Engineer: The target is the Bacillota UPF0102 protein CVV03_03100, or possibly one domain of it: MAISVVFNLNNRFNNRELGALGENLVISILKEKGCAILRQNFRSRYGEIDIVAKDRGSIVFIEVKTRKSTRYGTPEEAVDLRKQKQLRLMALHYLSKHFTPSAGYRFDVYSILLNKDNQPESIKVLENCF

The starting design is a 76-residue minibinder: MRETEITFDPELVEKLERTLAEIARHLGDELDPEELDQIRSVARQRVFAVAAARKNADFSFDPDDNTLEVRATDDD

Folding the sequences together gives this model.
């Protein structure tokens, strides 16, 4: 099915649409997929979650990584075990305050590879990764 | 776990940069450089987002009504 989206450039854009480039791109992708954005840059004493979104019946906790080719190849995309534990505590904290009884939930990683001109070359999406 | 990889077509990226240069030339007398940067950033973000979420993404700029149309097909 064909989709067409038209943007009128005479309607000025505000500065909020120019936030962190990697996170804003992921937010736009999620919106194009029909997800609702619940939080951006959610902080607590346990750390920070980049994006909290709703995908149909599930709450999705999203980590955004931006990476560039280096002389040693592509940086590691995986979330290490310590960070995974922090994200789980953050998610439990969020869910306990906002969605009781809890909805389904998952953790996703979006890893954006930038080229030499700092433009997206590829995006790797790891869904339900821990 | 599900892993997918989205690779952006270099020809789409090159076309985007040419189109952004056209937009900047067209609007440059009406907007200051910061406003032009904002427009280019948002346009770039929207094209990449549609291309990442859909298939067969393409776009065109209409200077007569200052619109950017982004076209694609559903990605089932």
């Amino acid at each position: 099915m064909a989709i067409s989206v038209v943007f009128n450039l005479n309607n000025r854009f505000n500065n909020r649409e120019l936030g962190a480039l990697g996170e804003n791109l992921v937010i736009s992708i999620l919106k194009e997929k029909g997800c609702a954005i619940l939080r951006q840059n959610f902080r607590s004493r346990y750390g920070e979650i980049d994006i909290v979104a709703k995908d149909r019946g599930s709450i999705v906790f999203i980590e955004v990584k931006t990476r560039k080719s280096t002389r040693y190849g592509t940086p590691e995309e995986a979330v290490d075990l310590r960070k995974q534990k922090q994200l789980r505590l953050m998610a439990l904290h969020y869910l306990s305050k906002h969605f009781t009884p809890s909805a389904g939930y998952r953790f996703d990683v979006y890893s954006i590879l930038l080229n030499k001109d700092n433009q997206p070359e590829s995006i790797k999406v790891l869904e339900n990764c821990f | 776990m599900r892993e997918t990889e989205i690779t952006f077509d270099p020809e789409l990226v090159e076309k985007l940069e040419r189109t952004l240069a056209e937009i900047a030339r067209h609007l440059g007398d009406e907007l200051d450089p910061e406003e032009l940067d904002q427009i280019r950033s948002v346009a770039r973000q929207r094209v990449f987002a549609v291309a990442a979420a859909r298939k067969n993404a393409d776009f065109s700029f209409d200077p007569d009504d200052n619109t950017l149309e982004v076209r694609a097909t559903d990605d089932d």

How does it sit?

Analyst: Its first strand pairs with target Ile123 to Glu127, and its third with target Ile3 to Leu9. Its second helix lies against the target helix bearing Ser28 and Ile29. All structures and outcomes here are computed, with no affinity measured.

Engineer: Binder Ala53 touches target Glu32 and Lys33, and binder Leu68 pairs with target Phe7's backbone. With Ala53Val+Leu68Phe, which way would binding move?

Analyst: Upward, the prediction says, so this becomes the baseline. Val53 keeps the same neighbours, while Phe68 adds contact with target Phe7 and Leu9. The ring plausibly covers that hydrophobic patch better, though either edit could be responsible.

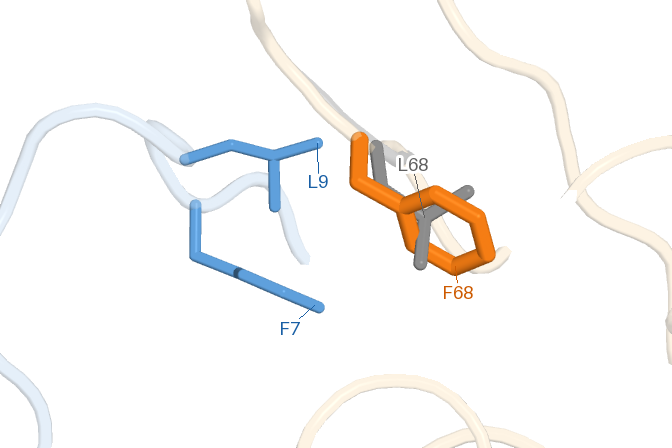
Leu68Phe beside target Phe7 and Leu9, with the old side chain gray, the new one orange and target residues blue. Dashes in these pictures mark polar contacts in a single prediction; a bond that most other predictions lack is treated as absent in the text.

Engineer: Binder Ile6 pairs with target Ile123, and binder Ser41 grazes target Leu18. Does Ile6Val+Ser41Ala give better affinity?

Analyst: No, predicted affinity is about equal, and the baseline stays. Val6 preserves the backbone pairing, and Ala41 gives up only a marginal contact.

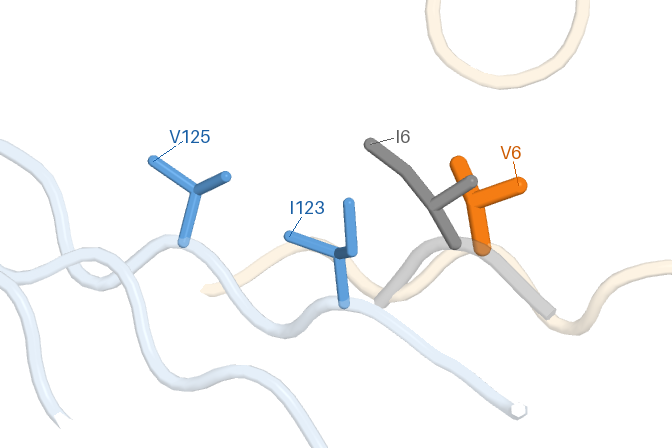
Ile6Val with target Ile123 and Val125.

Engineer: Binder Arg46 rests against target Phe7, and binder Ala52 against target Ile29. What happens with Arg46Ala+Ala52Asp?

Analyst: Predicted binding gets far weaker, and no reliable arrangement emerges. Removing arginine's long chain from an aromatic neighbour could matter, as could the added charge, but there are no contacts to check.

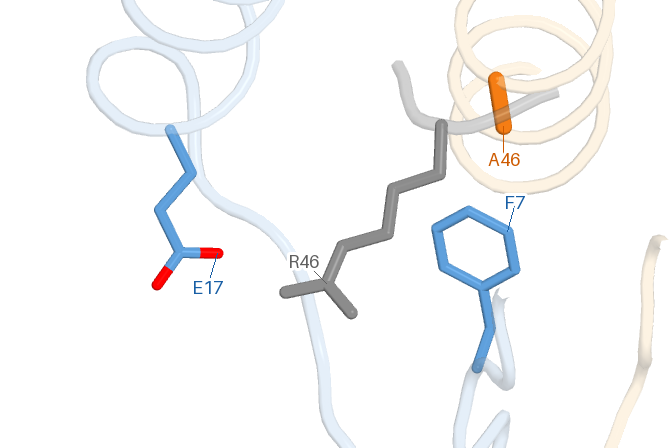
Arg46Ala with target Phe7 and Glu17.

Engineer: Binder Thr4 pairs with target Val125, binder Glu35 has no lasting partner, and binder Gln45 brushes target Leu18, Leu25 and their neighbours. Does Thr4Arg+Glu35His+Gln45Leu make a better binder?

Analyst: Yes, in the model, and it becomes the baseline. Arg4 forms a salt bridge with target Glu127, despite the like charge of target Lys33 nearby. His35 hydrogen-bonds to the backbone of target Leu9 and Asn11, and Leu45 settles against target Leu21 and Pro120. Each suits its surroundings, so the credit can't be divided.

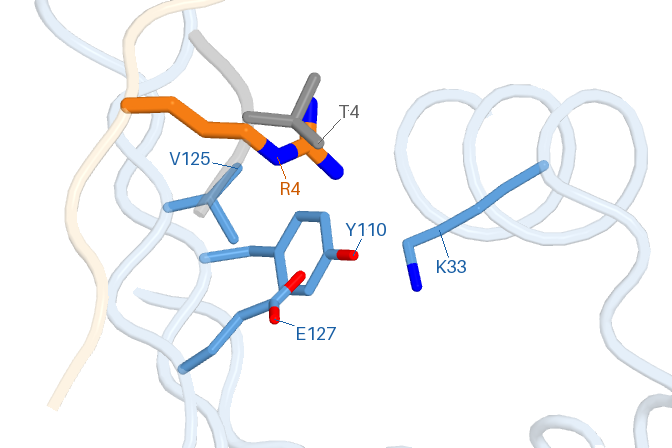
Thr4Arg among target Lys33, Tyr110, Val125 and Glu127.

Engineer: Binder Ile23 and Ile39 both contact target Leu9. Could Ile23Val+Ile39Thr cost some grip?

Analyst: Yes, the predicted grip loosens greatly, leaving no trustworthy placement. Both side chains shrink and one turns polar, which probably spoils the hydrophobic pocket around target Leu9.

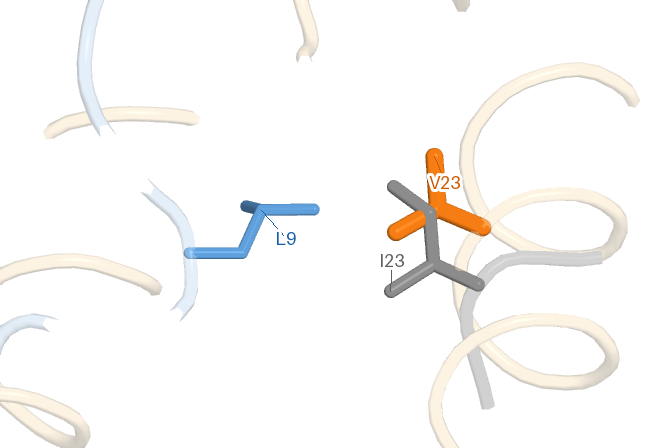
Ile23Val near target Leu9, with the variant laid onto the earlier design's pose.

Engineer: Binder Ser41 now hydrogen-bonds to target Gln119, and binder Phe48 touches target Leu25 and Glu121. Where would Ser41Ala+Phe48Leu take binding?

Analyst: Downward, by prediction. Ala41 keeps the backbone bond but lacks the hydroxyl's, and Leu48 leaves target Leu25 for the stretch from Pro120 to Ile123. Either loss may contribute.

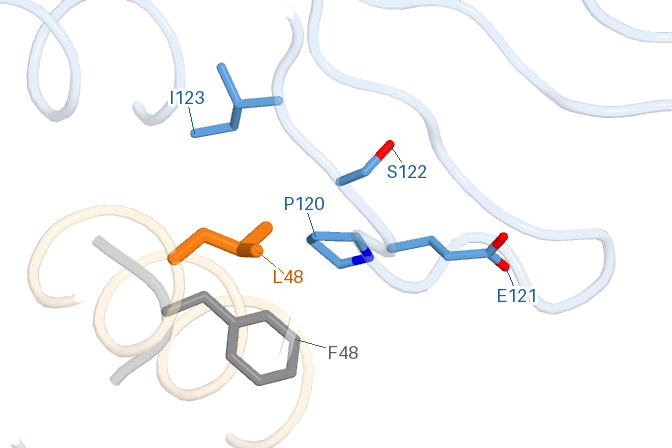
Phe48Leu by target Pro120 to Ile123, with the old binder laid onto the new pose.

Engineer: Binder Phe8 touches target Ile123, and binder Asp32 forms a salt bridge with target Arg12. Does Phe8Tyr+Asp32Glu improve affinity?

Analyst: No, predicted affinity is far poorer. Tyr8 contacts target Glu121 instead, and Glu32 loses the bridge. These look like conservative edits, but an extra hydroxyl or methylene may be enough to upset a close fit.

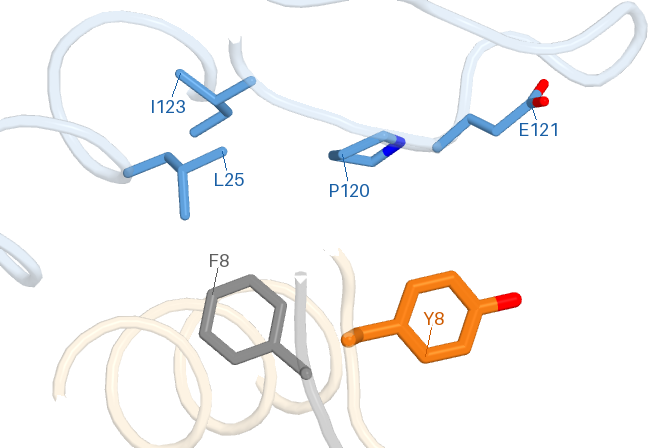
Phe8Tyr with target Leu25, Pro120, Glu121 and Ile123.

Engineer: Binder Ala52 sits against target Ser28, and binder Asn66 pairs with target Leu9's backbone. What does Ala52Asp+Asn66Lys do?

Analyst: Binding gets much weaker in the model. Asp52 only skims target Ile29. Lys66 keeps the pairing and touches target Asn10, which binder His35 no longer does. Lysine may disturb that corner, though the edits aren't separated.

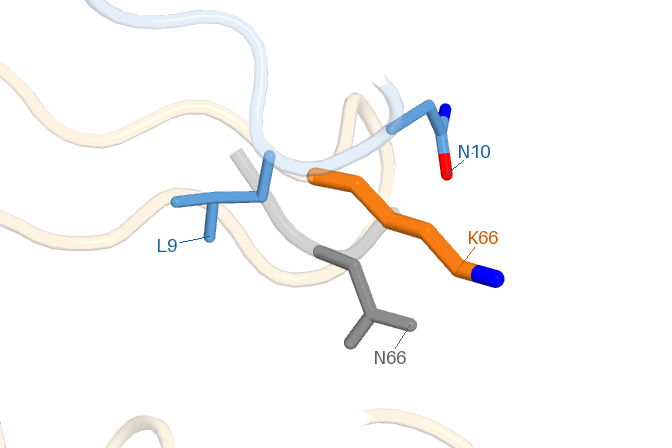
Asn66Lys beside target Leu9 and Asn10.

Engineer: Take binder Phe48, on target Leu25 and Glu121, together with binder Ala52, on target Ser28. Is Phe48Leu+Ala52Asp a better binder?

Analyst: No, it's predicted to be about the same, so the baseline holds. Leu48 meets target Glu121 to Ile123, and Asp52 forms a salt bridge with target Lys33, perhaps offsetting lost packing. Aspartate there can evidently be tolerated, shifting suspicion toward its earlier companions, Arg46Ala and Asn66Lys.

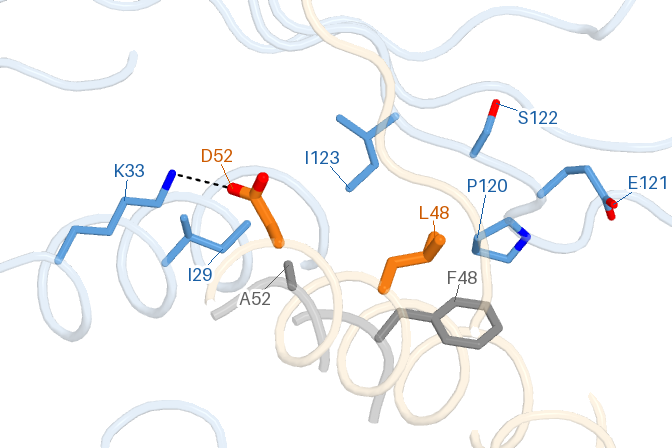
Phe48Leu+Ala52Asp with target Ile29, Lys33 and Pro120 to Ile123, the old binder laid onto the new pose.

Engineer: Binder Ile6 now touches target Ile29 and Val125. Binder Ser41 bonds to target Gln119, and binder Phe48 reaches target Leu25. Could Ile6Val+Ser41Ala+Phe48Leu loosen the grip?

Analyst: Yes, the modelled grip loosens. Val6 retains only its backbone pairing, Ala41 lacks the side-chain bond, and Leu48 leaves target Leu25. Ile6Val+Ser41Ala looked neutral on the earlier baseline, but those positions have more contacts to lose here.

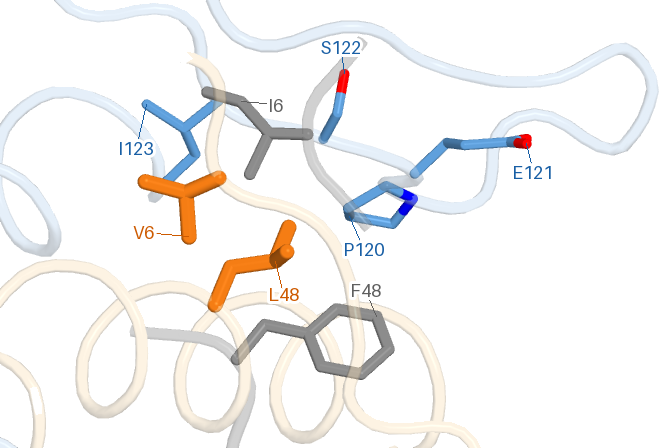
Phe48Leu and Ile6Val with target Pro120 to Ile123, the old binder laid onto the new pose.

Engineer: Binder Ile6 lies against target Ile29 and Val125, and binder Asn66 pairs with target Leu9. Which way does Ile6Val+Asn66Lys move binding?

Analyst: Sharply downward, in the prediction. Both backbone pairings survive, but Val6 loses its side-chain contacts. Lys66 again touches target Asn10, and binder His35 loses its bond to target Leu9. Both lysine variants unsettle His35, which may be part of the cost.

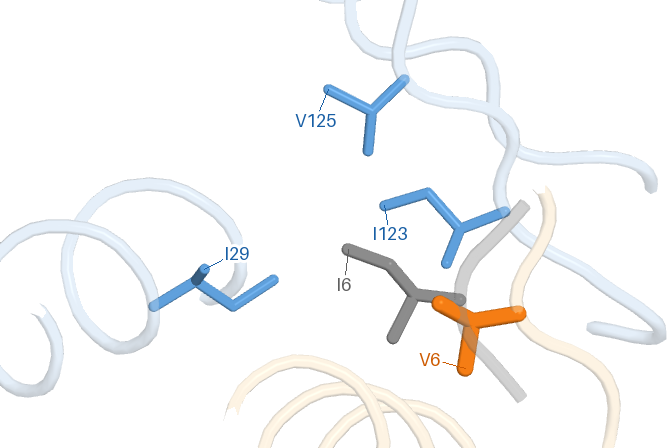
Ile6Val with target Ile29, Ile123 and Val125.

Engineer: Binder Gln38 bonds to target Phe13's backbone, binder Glu69 contacts target Ser4 and Val6, and binder Val70 pairs with target Val5. Does Gln38Met+Glu69Leu+Val70Asn raise affinity?

Analyst: No, computed affinity is far poorer. The binder sits differently, and none of the new residues holds a lasting contact. Methionine and leucine can't replace the polar side-chain bonds, and asparagine favors strands less than valine, so the pairing may be undermined.

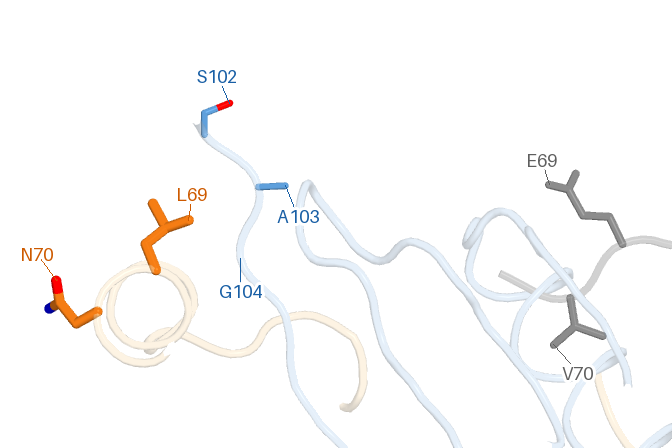
Glu69Leu and Val70Asn with target Ser102, Ala103 and Gly104, the old binder laid onto the new pose.

Engineer: Binder Ile6 contacts target Ile29 and Val125, while binder Phe48 contacts target Leu25 and Glu121. What happens with just Ile6Val+Phe48Leu?

Analyst: Predicted binding gets far weaker. Both smaller side chains lose touch with the target helix, suggesting that trimming them together leaves it poorly covered. The contacts don't explain why the drop is milder with Ser41Ala included.

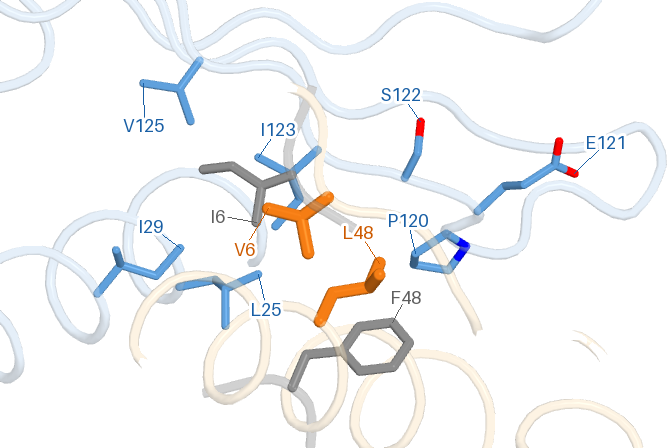
Phe48Leu and Ile6Val with target Leu25, Ile29, Pro120 to Ile123 and Val125.

Engineer: Binder Arg40 touches target Gln119, binder Asn66 pairs with target Leu9, and binder Glu69 hydrogen-bonds to target Ser4. Does Arg40Gly+Asn66Ser+Glu69Lys make a better binder?

Analyst: No, a far worse one by prediction, and its position shifts. Gly40 loses contact, Ser66 keeps the pairing, and Lys69 touches target Val6 without bonding to Ser4. Glycine may also destabilize the binder's helix, so no single cause stands out.

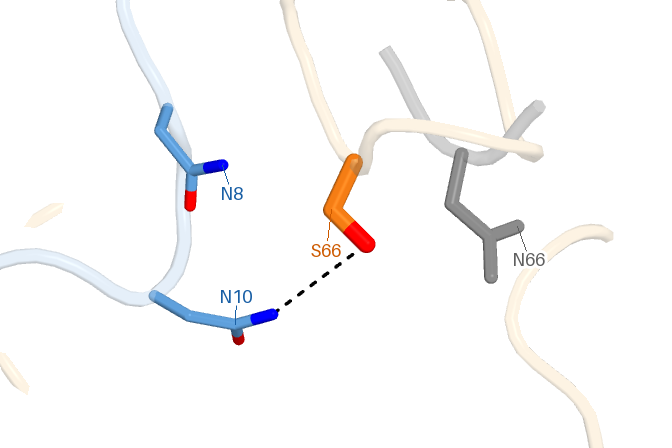
Asn66Ser near target Asn8 and Asn10, with the old binder laid onto the new pose.

Engineer: Binder Ala43 grazes target Phe7, binder Arg44 bonds to target Pro120's backbone, and binder Phe48 touches target Leu25 and Glu121. Could Ala43Val+Arg44Lys+Phe48Leu cost any grip?

Analyst: No, the predicted grip stays about as before, and the baseline is kept. Val43 brushes target Leu9, Lys44 bonds to target Gln119, and Leu48 contacts target Leu25 and Pro120. The replacements seem to do comparable work.

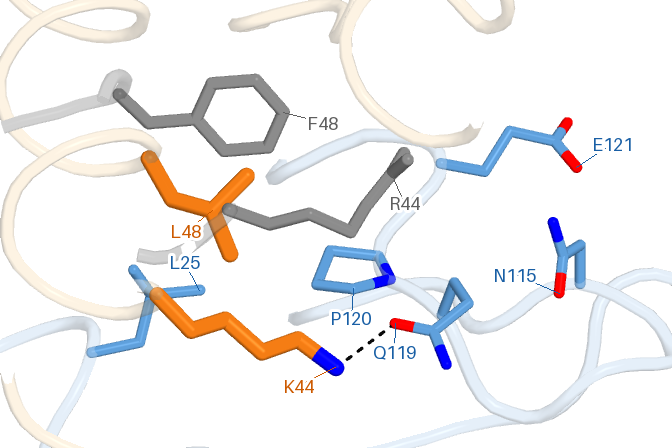
Arg44Lys and Phe48Leu with target Leu25, Asn115 and Gln119 to Glu121.

Engineer: Binder Glu3 forms a salt bridge with target Lys124 and touches target Leu126. Binder Leu27 meets target Leu9. Where would binding go with Glu3Val+Leu27Met?

Analyst: Steeply downward, the model says. Val3 still touches target Lys124 but cannot pair with its charge, and it misses target Leu126. Met27 keeps its contact, so the lost bridge is the more visible suspect, though unproven.

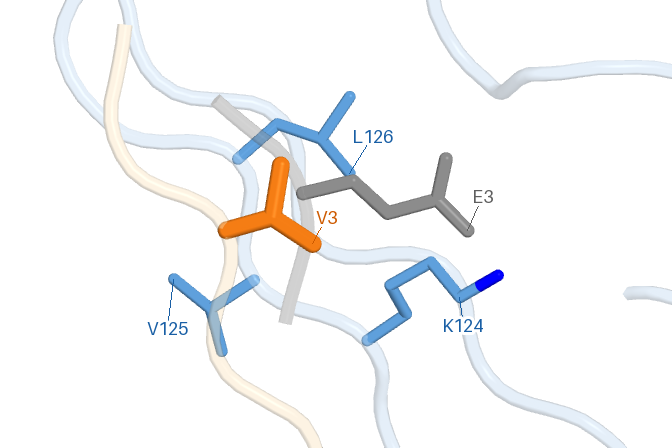
Glu3Val beside target Lys124, Val125 and Leu126.

Engineer: Binder Arg4 bridges to target Glu127 and touches target Val125, binder Arg40 meets target Gln119, and binder Phe48 meets target Leu25. Does Arg4Lys+Arg40Ile+Phe48His give better affinity?

Analyst: No, poorer predicted affinity. Lys4 keeps only the backbone pairing, Ile40 has no lasting partner, and the more polar His48 leaves target Leu25 for Pro120. Positive charge alone apparently doesn't reproduce arginine's bridge, though any of these losses could count.

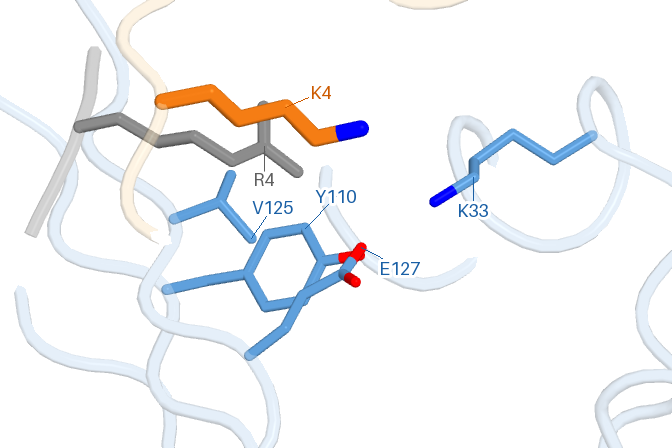
Arg4Lys among target Lys33, Tyr110, Val125 and Glu127.

Engineer: Binder Phe8 touches target Ile123, while binder Gln38 and Arg44 bond to the backbones of target Phe13 and Pro120, respectively. What happens with Phe8Leu+Gln38Val+Arg44Lys?

Analyst: Modelled binding gets much weaker. Leu8 loses contact, Val38 trades its hydrogen bond for packing against target Phe13 and Leu18, and Lys44 merely touches target Gln119. Arg44Lys was tolerated in another combination, so the other edits seem likelier causes.

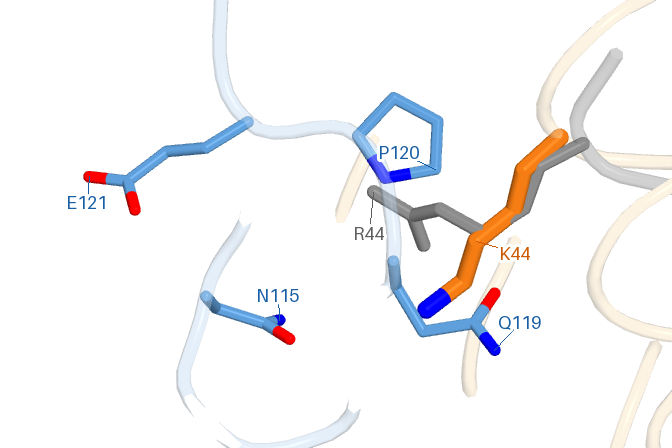
Arg44Lys with target Asn115, Gln119, Pro120 and Glu121.

Engineer: Which design comes out best overall?

Analyst: The baseline carrying Thr4Arg+Glu35His+Gln45Leu+Ala53Val+Leu68Phe. It is predicted to bind far better than the start, with a confidently modelled interface. Its sequence is: MREREITFDPELVEKLERTLAEIARHLGDELDPEHLDQIRSVARLRVFAVAAVRKNADFSFDPDDNTFEVRATDDD

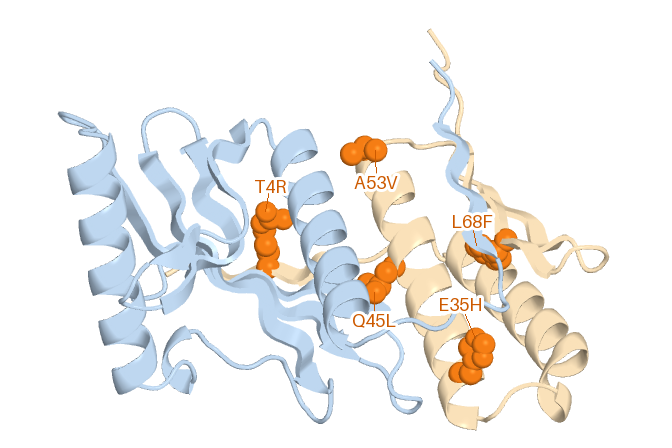
The whole final complex, target pale blue and binder pale orange, with side chains that differ from the start as orange spheres.

Engineer: So what does this target want from a binder?

Analyst: The predictions favor pairing with both target strands, backed by side chains that fit closely, although combined edits leave individual roles inferred. Target Phe7 and Leu9 suit a hydrophobic surround from binder Ile23, Leu27, Ile39, Phe61 and Phe68, with the long chain of binder Arg46 against target Phe7. Binder Ile6, Phe8, Leu45 and Phe48 supply nonpolar bulk between the target's helix and its Pro120 to Val125 stretch.

Around that, the models favor matched charges: binder Glu3 with target Lys124, binder Arg4 with target Glu127, and binder Asp32 with target Arg12. They also favor hydrogen-bonding side chains at binder His35, Gln38, Ser41 and Glu69.

Binder positions 43, 44, 48 and 52 show some latitude, depending on the accompanying edits. The predictions argue against shrinking the pocket around target Leu9, trimming binder Ile6 and Phe48 together, or replacing binder Phe8 or Asn66. They also discourage exchanging a bonded polar side chain for a hydrophobic one.